# Fitting a helical minibinder to a flavodoxin family protein

An aspartate sits near the end of a helix on our target, a flavodoxin family protein from Synergistota. It offers a negative charge beside glycines that leave the backbone accessible.

Target sequence: MFQIKLQGGVTVKKILGILGSPRKGGNSETLVERVLGCAGDRGAMTDVIRLQGLKLSGCIDCRKCWSRGSPCVIDDDMGKVHERIREADVLVFASPLYWYTWSSQMKPVWDRFLPFLHDEAGWDLKGKKAVLVATAGDDKPDAFDGMAFSFRTSCELLGLDHMEPLLAHGVYEVGDVKRGKWLEMAEELGRSL

The starting binder has 83 residues: GMSKKEIEAQAVAAVEELMATNAMVRALDREEDAIEIELEEQGGEDEEKKEALEEIEEEKDALKAEIKAIEAQIQALLEMFQQ

Predicted structure:
């Protein structure tokens, strides 16, 4: 991770959006792009990884990331995801709510966080911030409770400094998130990163 | 090569360019949002508004490519600074 103070006190922050949406241009993608865009207005370097289309298997619980040191030994696209996570100062997890939890695109990323938990590898996520950006067609006030609990509990285990989430209810069709308050909230979130 | 002060100055200038380019994308985002709201209110049938949205998308794509080039320049400068 590169952290230098520029002349005039400007710090170049790296923000990574991890997008679990299966569809291009969907509501969760629209939100994370707006969050990152507004962070970029303030000089952050931003990047988005669309997980759809990457070869990401689940964790096989071999624990070789511990016995041989990080990284994970599975040779798929997760190595690129891990490297970009290691480089980022802020992680934005963006996912639609499918069956009250993470999309299937996102879940393998969480499953394969073991390299970030052991002391012997020299990998750690302490000092990084994390935020959840989620969308659901469901309007129930508790629709995100399971995903939010999973996020908070996982972040606490990893030492990530988790932030107040953006949880967009009642957005189903492509473009729905552009109505109402959600884009303004995304912009406020981006400015806070 | 370049001194650390010269690297830092170039990085600051690149960050300033990054911010300006992002602001241009943001302005297009707001224009796009307004047009999409109007188009939805008209049942999605206004061909002139559809064409405007396509042009905005093309312009945003070009600016986003420029943003990535600027970010690559910043990354390279940061790596040079740490050597």

The binder's first helix runs from a target loop at Leu6, past that aspartate, Asp41, to the target's basic Arg34, Lys178 and Arg179. Its second helix meets the target's strand residues Lys14, Met45 and Thr46. Every structure and outcome here comes from computing and comparing predicted complexes, with nothing measured.

## 1. L18N

This first-helix mutant is expected to be a stronger binder than the starting design. Leu18 only grazes the target's Gly43, Ala44 and Met45, and Asn18 grazes just Ala44. The contacts do not explain the gain, though a polar group may suit this fringe of the interface. The change is kept.

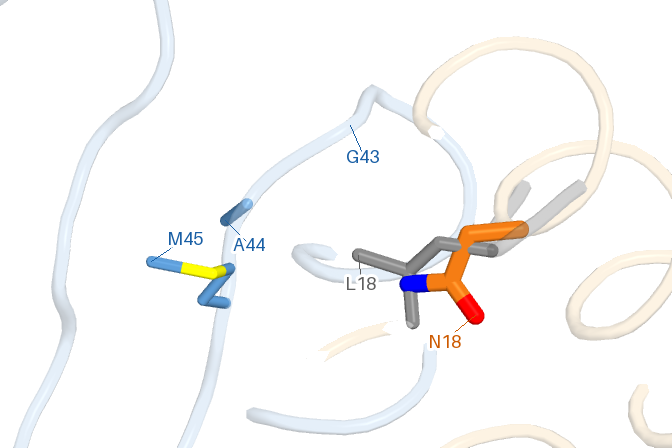
L18N beside target Gly43, Ala44 and Met45, with the old side chain gray, the new one orange and target residues blue. The close-ups each come from a single predicted structure, whose polar contacts are dashed; the description keeps to bonds found in a majority of the models.

## 2. M19I + A23I

Together, these changes give a binder that is expected to be stronger, and both carry forward. Met19 lies against the target's Asp41, Arg42 and Gly43, and Ile19 keeps the arginine and glycine. One turn along, Ile23 rests on Asp41, which Ala23 hardly reaches, while the binder's Leu78 picks up target Leu6. A closer fit around the end of the target helix may be responsible, but neither change can be credited alone.

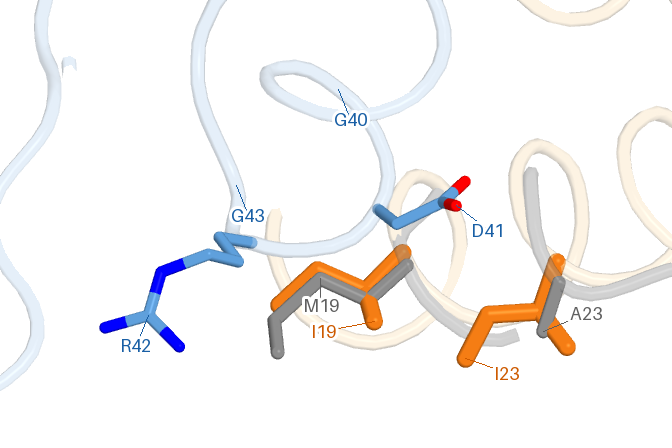
M19I + A23I beside target Gly40, Asp41, Arg42 and Gly43.

## 3. N22D + E71H

This mutant is expected to be a much weaker binder than the best design so far. Asn22 touches the target's Gly40 and Asp41, whereas Asp22 retains only Gly40, perhaps because the acids repel. On the second helix, His71 contacts target Met45 and Thr46 but lacks Glu71's hydrogen bond to the Thr46 backbone. The binder's Glu8 and Asp29 also lose packing. Both changes are dropped.

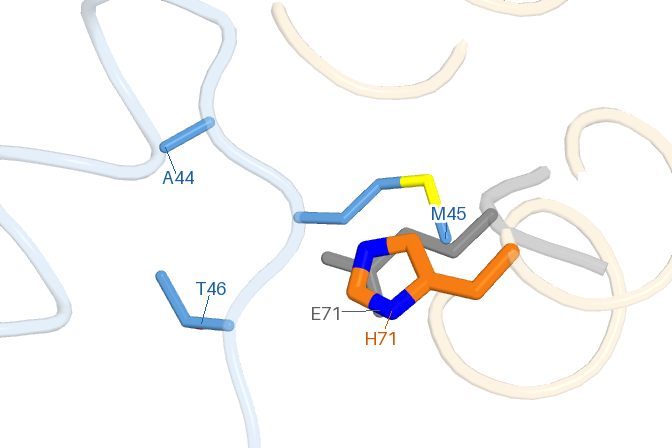
E71H beside target Ala44, Met45 and Thr46.

## 4. I23R + L78F

A weaker binder is expected from this pair, so it is set aside. Arg23 keeps Ile23's contact with target Asp41 and adds a hydrogen bond to its backbone. On the second helix, Phe78 adds target Phe2 to the leucine's partners Ile4, Leu6 and Val12. However, the binder's Val15 parts from target Val10. The larger side chains may disturb the fit even as they add contacts.

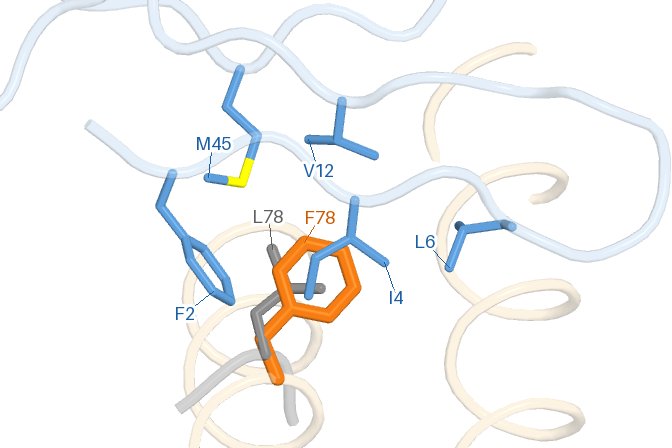
L78F among target Phe2, Ile4, Leu6, Val12 and Met45.

## 5. N18V

Valine here is expected to make a much weaker binder, and Asn18 stays. The asparagine's light touch on target Ala44 gives way to no lasting contact. Elsewhere, the binder's Asn22 and Lys68 gain polar interactions, but its Val15 and Leu78 lose target Val10 and Leu6, respectively. Since asparagine outperforms both leucine and valine, this position may prefer a polar side chain.

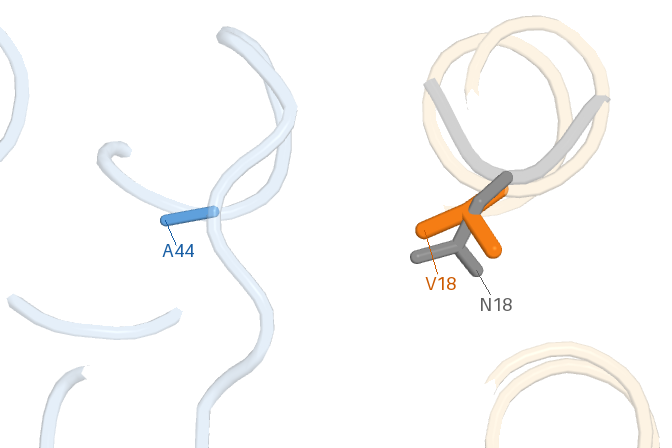
N18V beside target Ala44.

## 6. I37V

The expected binding strength is about the same. Neither isoleucine nor valine at this first-helix position keeps in contact with the target, so removing a methyl group probably leaves the interface undisturbed. The best design so far retains Ile37.

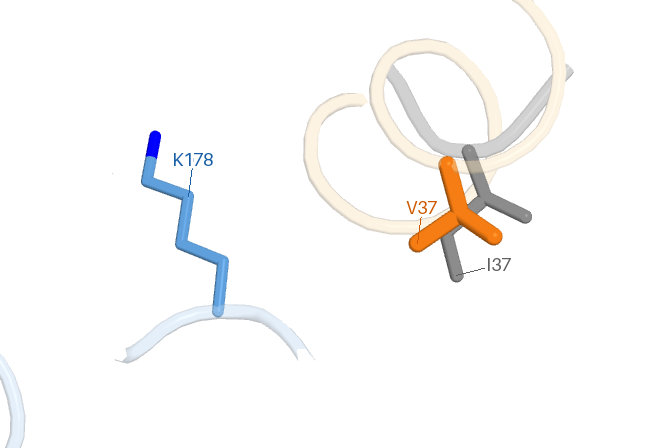
I37V with target Lys178.

## 7. R26E + K68R

The result is expected to be a far weaker binder and is discarded. The binder's Arg26 lies over target Gly37, Cys38 and Asp41, forming a hydrogen bond to the Gly37 backbone and a salt bridge with Asp41. Its Lys68 bonds to the backbone of target Thr46. The mutant cannot be placed reliably, so its contacts are unknown. Putting an acid opposite Asp41 is a plausible cause, although K68R may contribute.

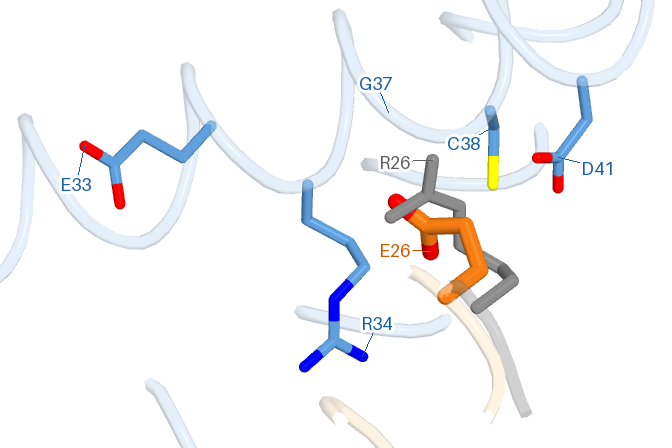
R26E with target Glu33, Arg34, Gly37, Cys38 and Asp41.

## 8. Q73R

This mutant is expected to be neither a stronger nor a weaker binder. Position 73 lies on the second helix, where neither glutamine nor arginine engages the target consistently. The added charge apparently finds no partner, and Gln73 remains.

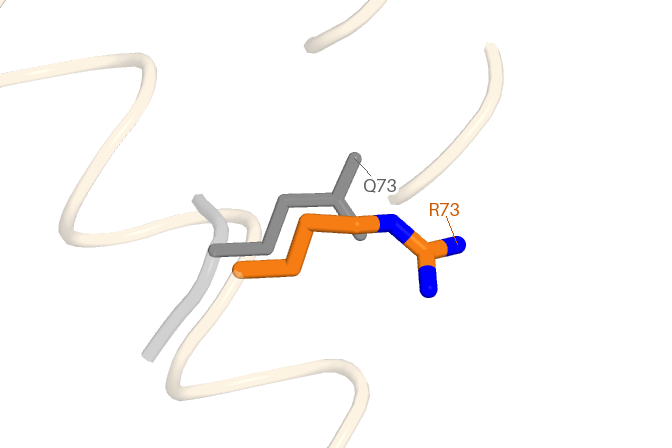
Q73R, with no target residue near enough to draw.

## 9. I23Y + R30T

With both changes, the binder is expected to be much weaker, and neither is kept. Tyr23 sits against target Asp41, as Ile23 does. Arg30 forms a salt bridge with target Glu187 while lying near the like-charged Arg191, but Thr30 reaches neither. The cost could come from the bulky ring, the lost reach or threonine's poor fit to a helix.

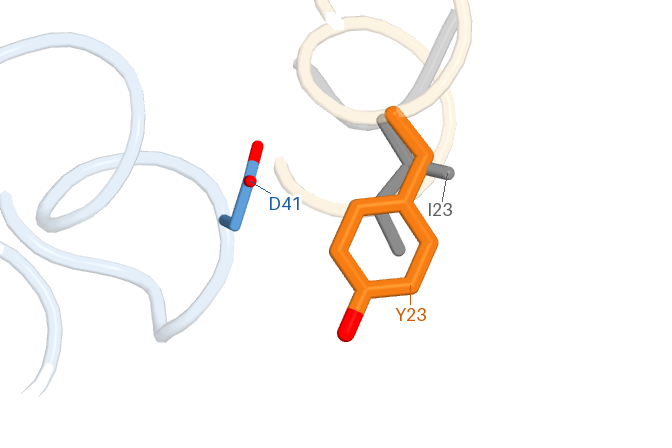
I23Y beside target Asp41.

## 10. E71M

Methionine is expected to give a binder of similar strength. Glu71 leans on target Met45 and bonds to the Thr46 backbone, while Met71 simply packs against both. The binder's Ile19 gains target Phe2, but its Val15, Lys68 and Leu78 lose their links to target Val10, Thr46 and Ile4, respectively. Packing seems able to stand in for the hydrogen bond here. Glu71 is retained.

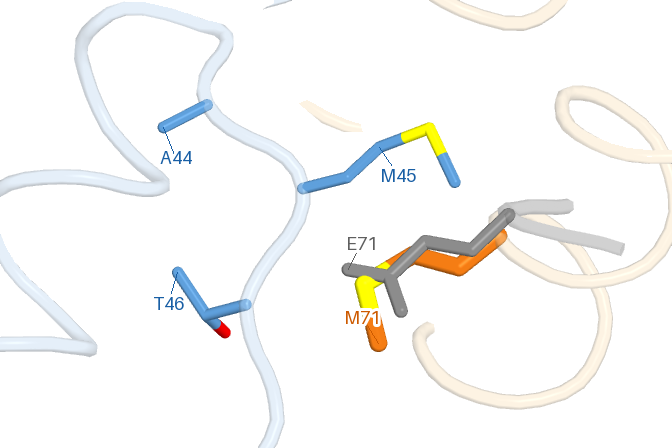
E71M beside target Ala44, Met45 and Thr46.

## 11. D29Y + Q75P

A far weaker binder is expected, and the pair goes no further. In the best design so far, Asp29 forms a salt bridge with target Arg34, and Gln75 a hydrogen bond with target Lys14. No trustworthy arrangement emerges for the mutant. Tyrosine removes a matching charge and proline tends to break helices, so either could do the damage.

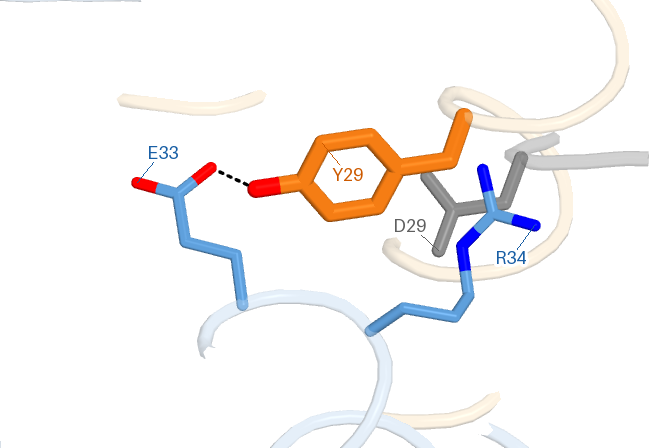
D29Y with target Glu33 and Arg34.

## 12. R30Y

This mutant is expected to bind about as strongly as the best design so far, which keeps Arg30. Tyr30 replaces the salt bridge to target Glu187 with a hydrogen bond and packing, and it puts no positive charge near target Arg191. A charge therefore seems optional here, at least when the side chain still reaches Glu187.

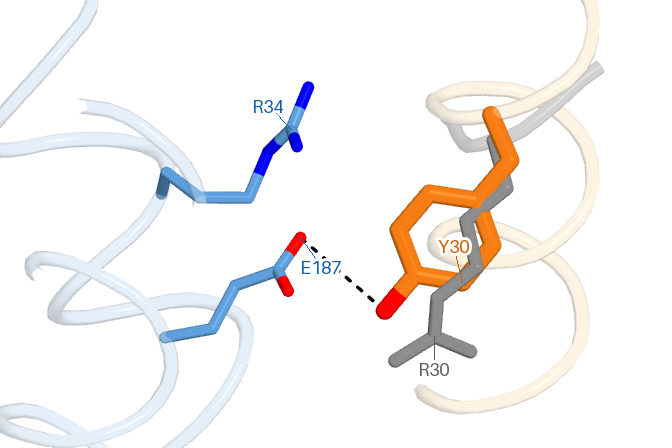
R30Y with target Arg34 and Glu187.

## 13. A11E + N22S

These first-helix changes are expected to yield a much weaker binder, so both are left behind. Ala11 only brushes target Leu6, and Asn22 rests on target Gly40 and Asp41. The mutant's placement is too uncertain to read new contacts from. Glutamate may be unwelcome beside a hydrophobic loop, and serine may be too short to fill the asparagine's place.

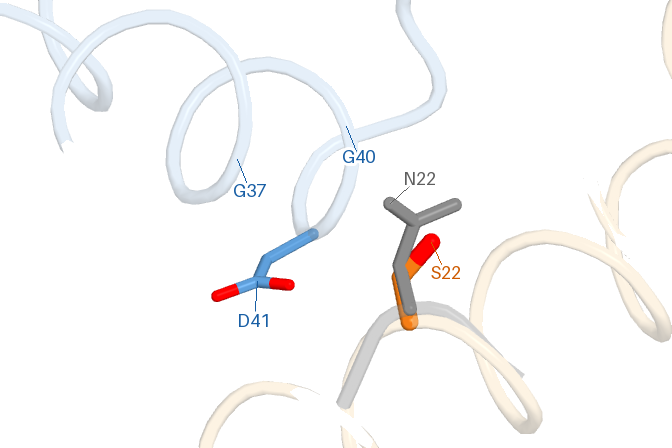
N22S with target Gly37, Gly40 and Asp41, with the mutant laid onto the earlier design's pose.

## 14. R26W

This single change is expected to make the binder far weaker, and it leaves no dependable model of the complex. Tryptophan offers a broad surface but cannot reproduce Arg26's salt bridge to target Asp41, and its rigid ring may fit poorly over Gly37 and Cys38. Taken with the glutamate in mutant 7, this suggests a need for arginine's reach and positive charge. Arg26 stays.

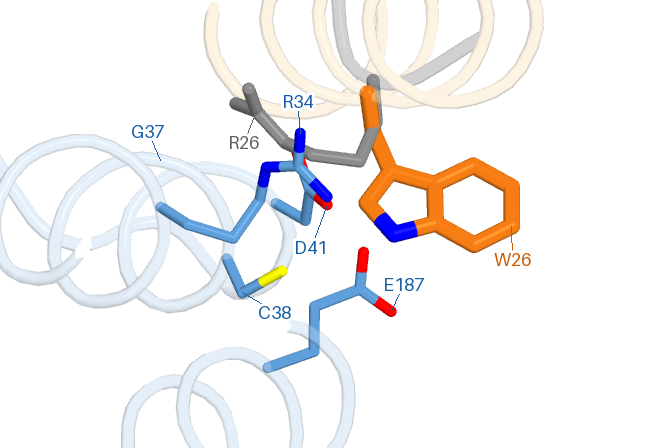
R26W with target Arg34, Gly37, Cys38, Asp41 and Glu187, with the mutant laid onto the earlier design's pose.

## 15. D29G + Q82R

The mutant is expected to be a much weaker binder and is not adopted. Gly29 gives up the salt bridge and packing with target Arg34, and Arg82 loses Gln82's contact with target Ile4. Other contacts shift: the binder's Glu8 releases target Gln7, its Val15 moves from Val10 to Ile4, and its Arg26 gains a bridge to Glu187. The lost contacts may explain the decline, and glycine could also loosen the first helix.

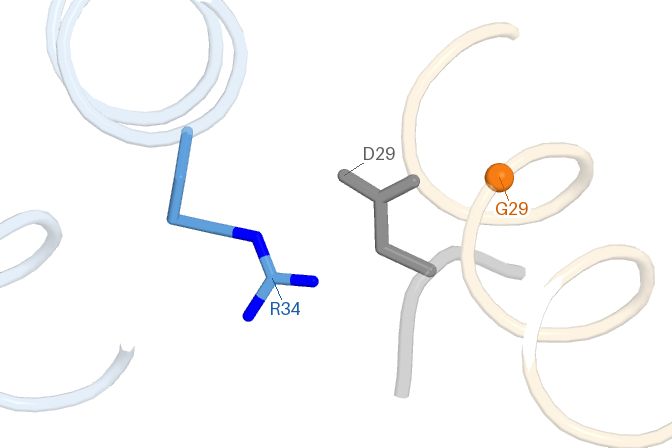
D29G beside target Arg34.

## 16. A11I + E41D

This pair is expected to produce a stronger binder and becomes the best design so far. Where Ala11 skims target Leu6, Ile11 settles against Val10. The binder's Glu41 has no regular partner, but its new Asp41 forms a salt bridge with target Arg179.

Around the target's loop, the binder's Val15, Ile19 and Leu78 gain Ile4, Phe2 and Val10, respectively, while its Glu8 loses Gln7 and its Val12 loses Leu6. Better hydrophobic packing, the new charge pair or both could account for the gain.

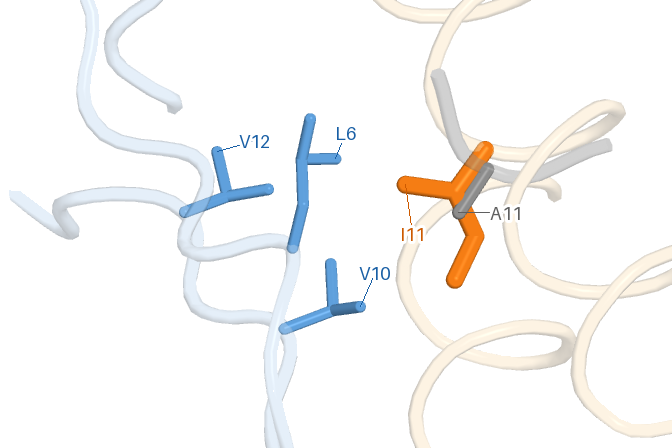
A11I among target Leu6, Val10 and Val12.

## 17. E71M + F81Y

Little difference in binding strength is expected, and neither change is taken up. Met71 keeps target Met45 but loses the hydrogen bond to Thr46. Phe81 lies against target Gly9 and Val10, whereas Tyr81 makes no persistent contact, and the binder's Glu8 slips off target Leu6. Since E71M alone is also neutral, the contacts of Phe81 appear dispensable.

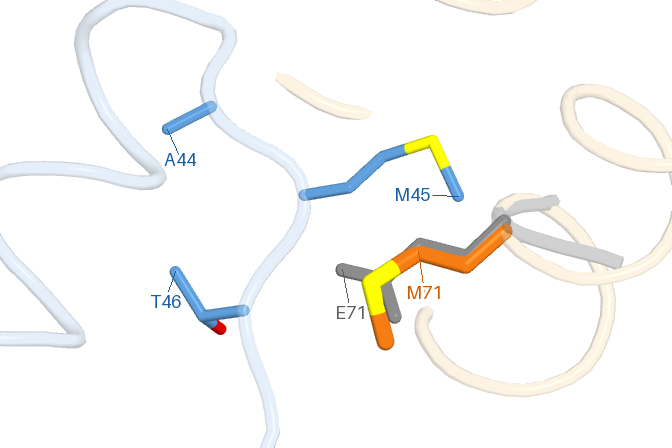
E71M with target Ala44, Met45 and Thr46.

## What this target wants from a binder

The best design overall is mutant 16, which carries A11I + L18N + M19I + A23I + E41D. It is expected to be a much stronger binder than the start, and its interface is predicted with confidence.

Final sequence: GMSKKEIEAQIVAAVEENIATNIMVRALDREEDAIEIELEDQGGEDEEKKEALEEIEEEKDALKAEIKAIEAQIQALLEMFQQ

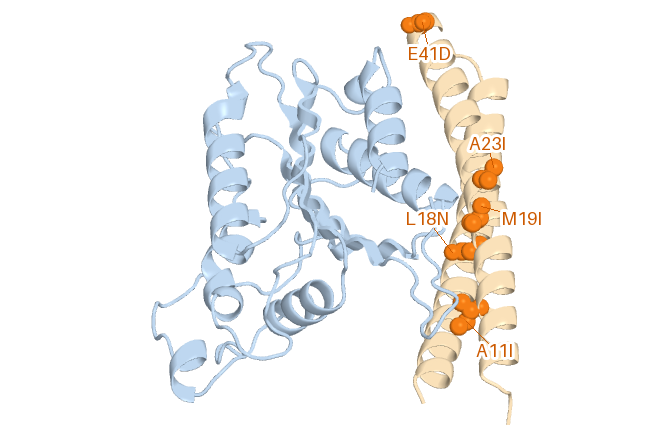
The final complex, with the target pale blue, the binder pale orange and side chains that differ from the start as orange spheres.

At the center, the predictions favor arginine at binder position 26, pairing with target Asp41 and bonding to the Gly37 backbone. The binder's Ile19, Asn22 and Ile23 pack around the same aspartate. Nearby, position 18 does better with asparagine than with leucine or valine, despite making little contact.

On one flank, the favored design presents acids at positions 29, 33, 36, 40 and 41 to the target's Arg34, Lys178 and Arg179. On the other, aliphatic side chains at 11, 12, 15, 19 and 78 meet the target's Phe2, Ile4, Val10 and Val12. Support for both patches comes from modelled contacts and combined changes, so individual contributions remain uncertain. There is more freedom at binder positions 30, 37, 71, 73 and 81, each of which tolerates a substitution.

The predictions argue against replacing the binder's Arg26 or putting valine at 18. With less certainty, because these changes come in pairs, they also disfavor removing the acid at 29, swapping Asn22 for aspartate or serine, enlarging Ile23, adding a charge beside the hydrophobic loop, and placing proline or glycine within the helices.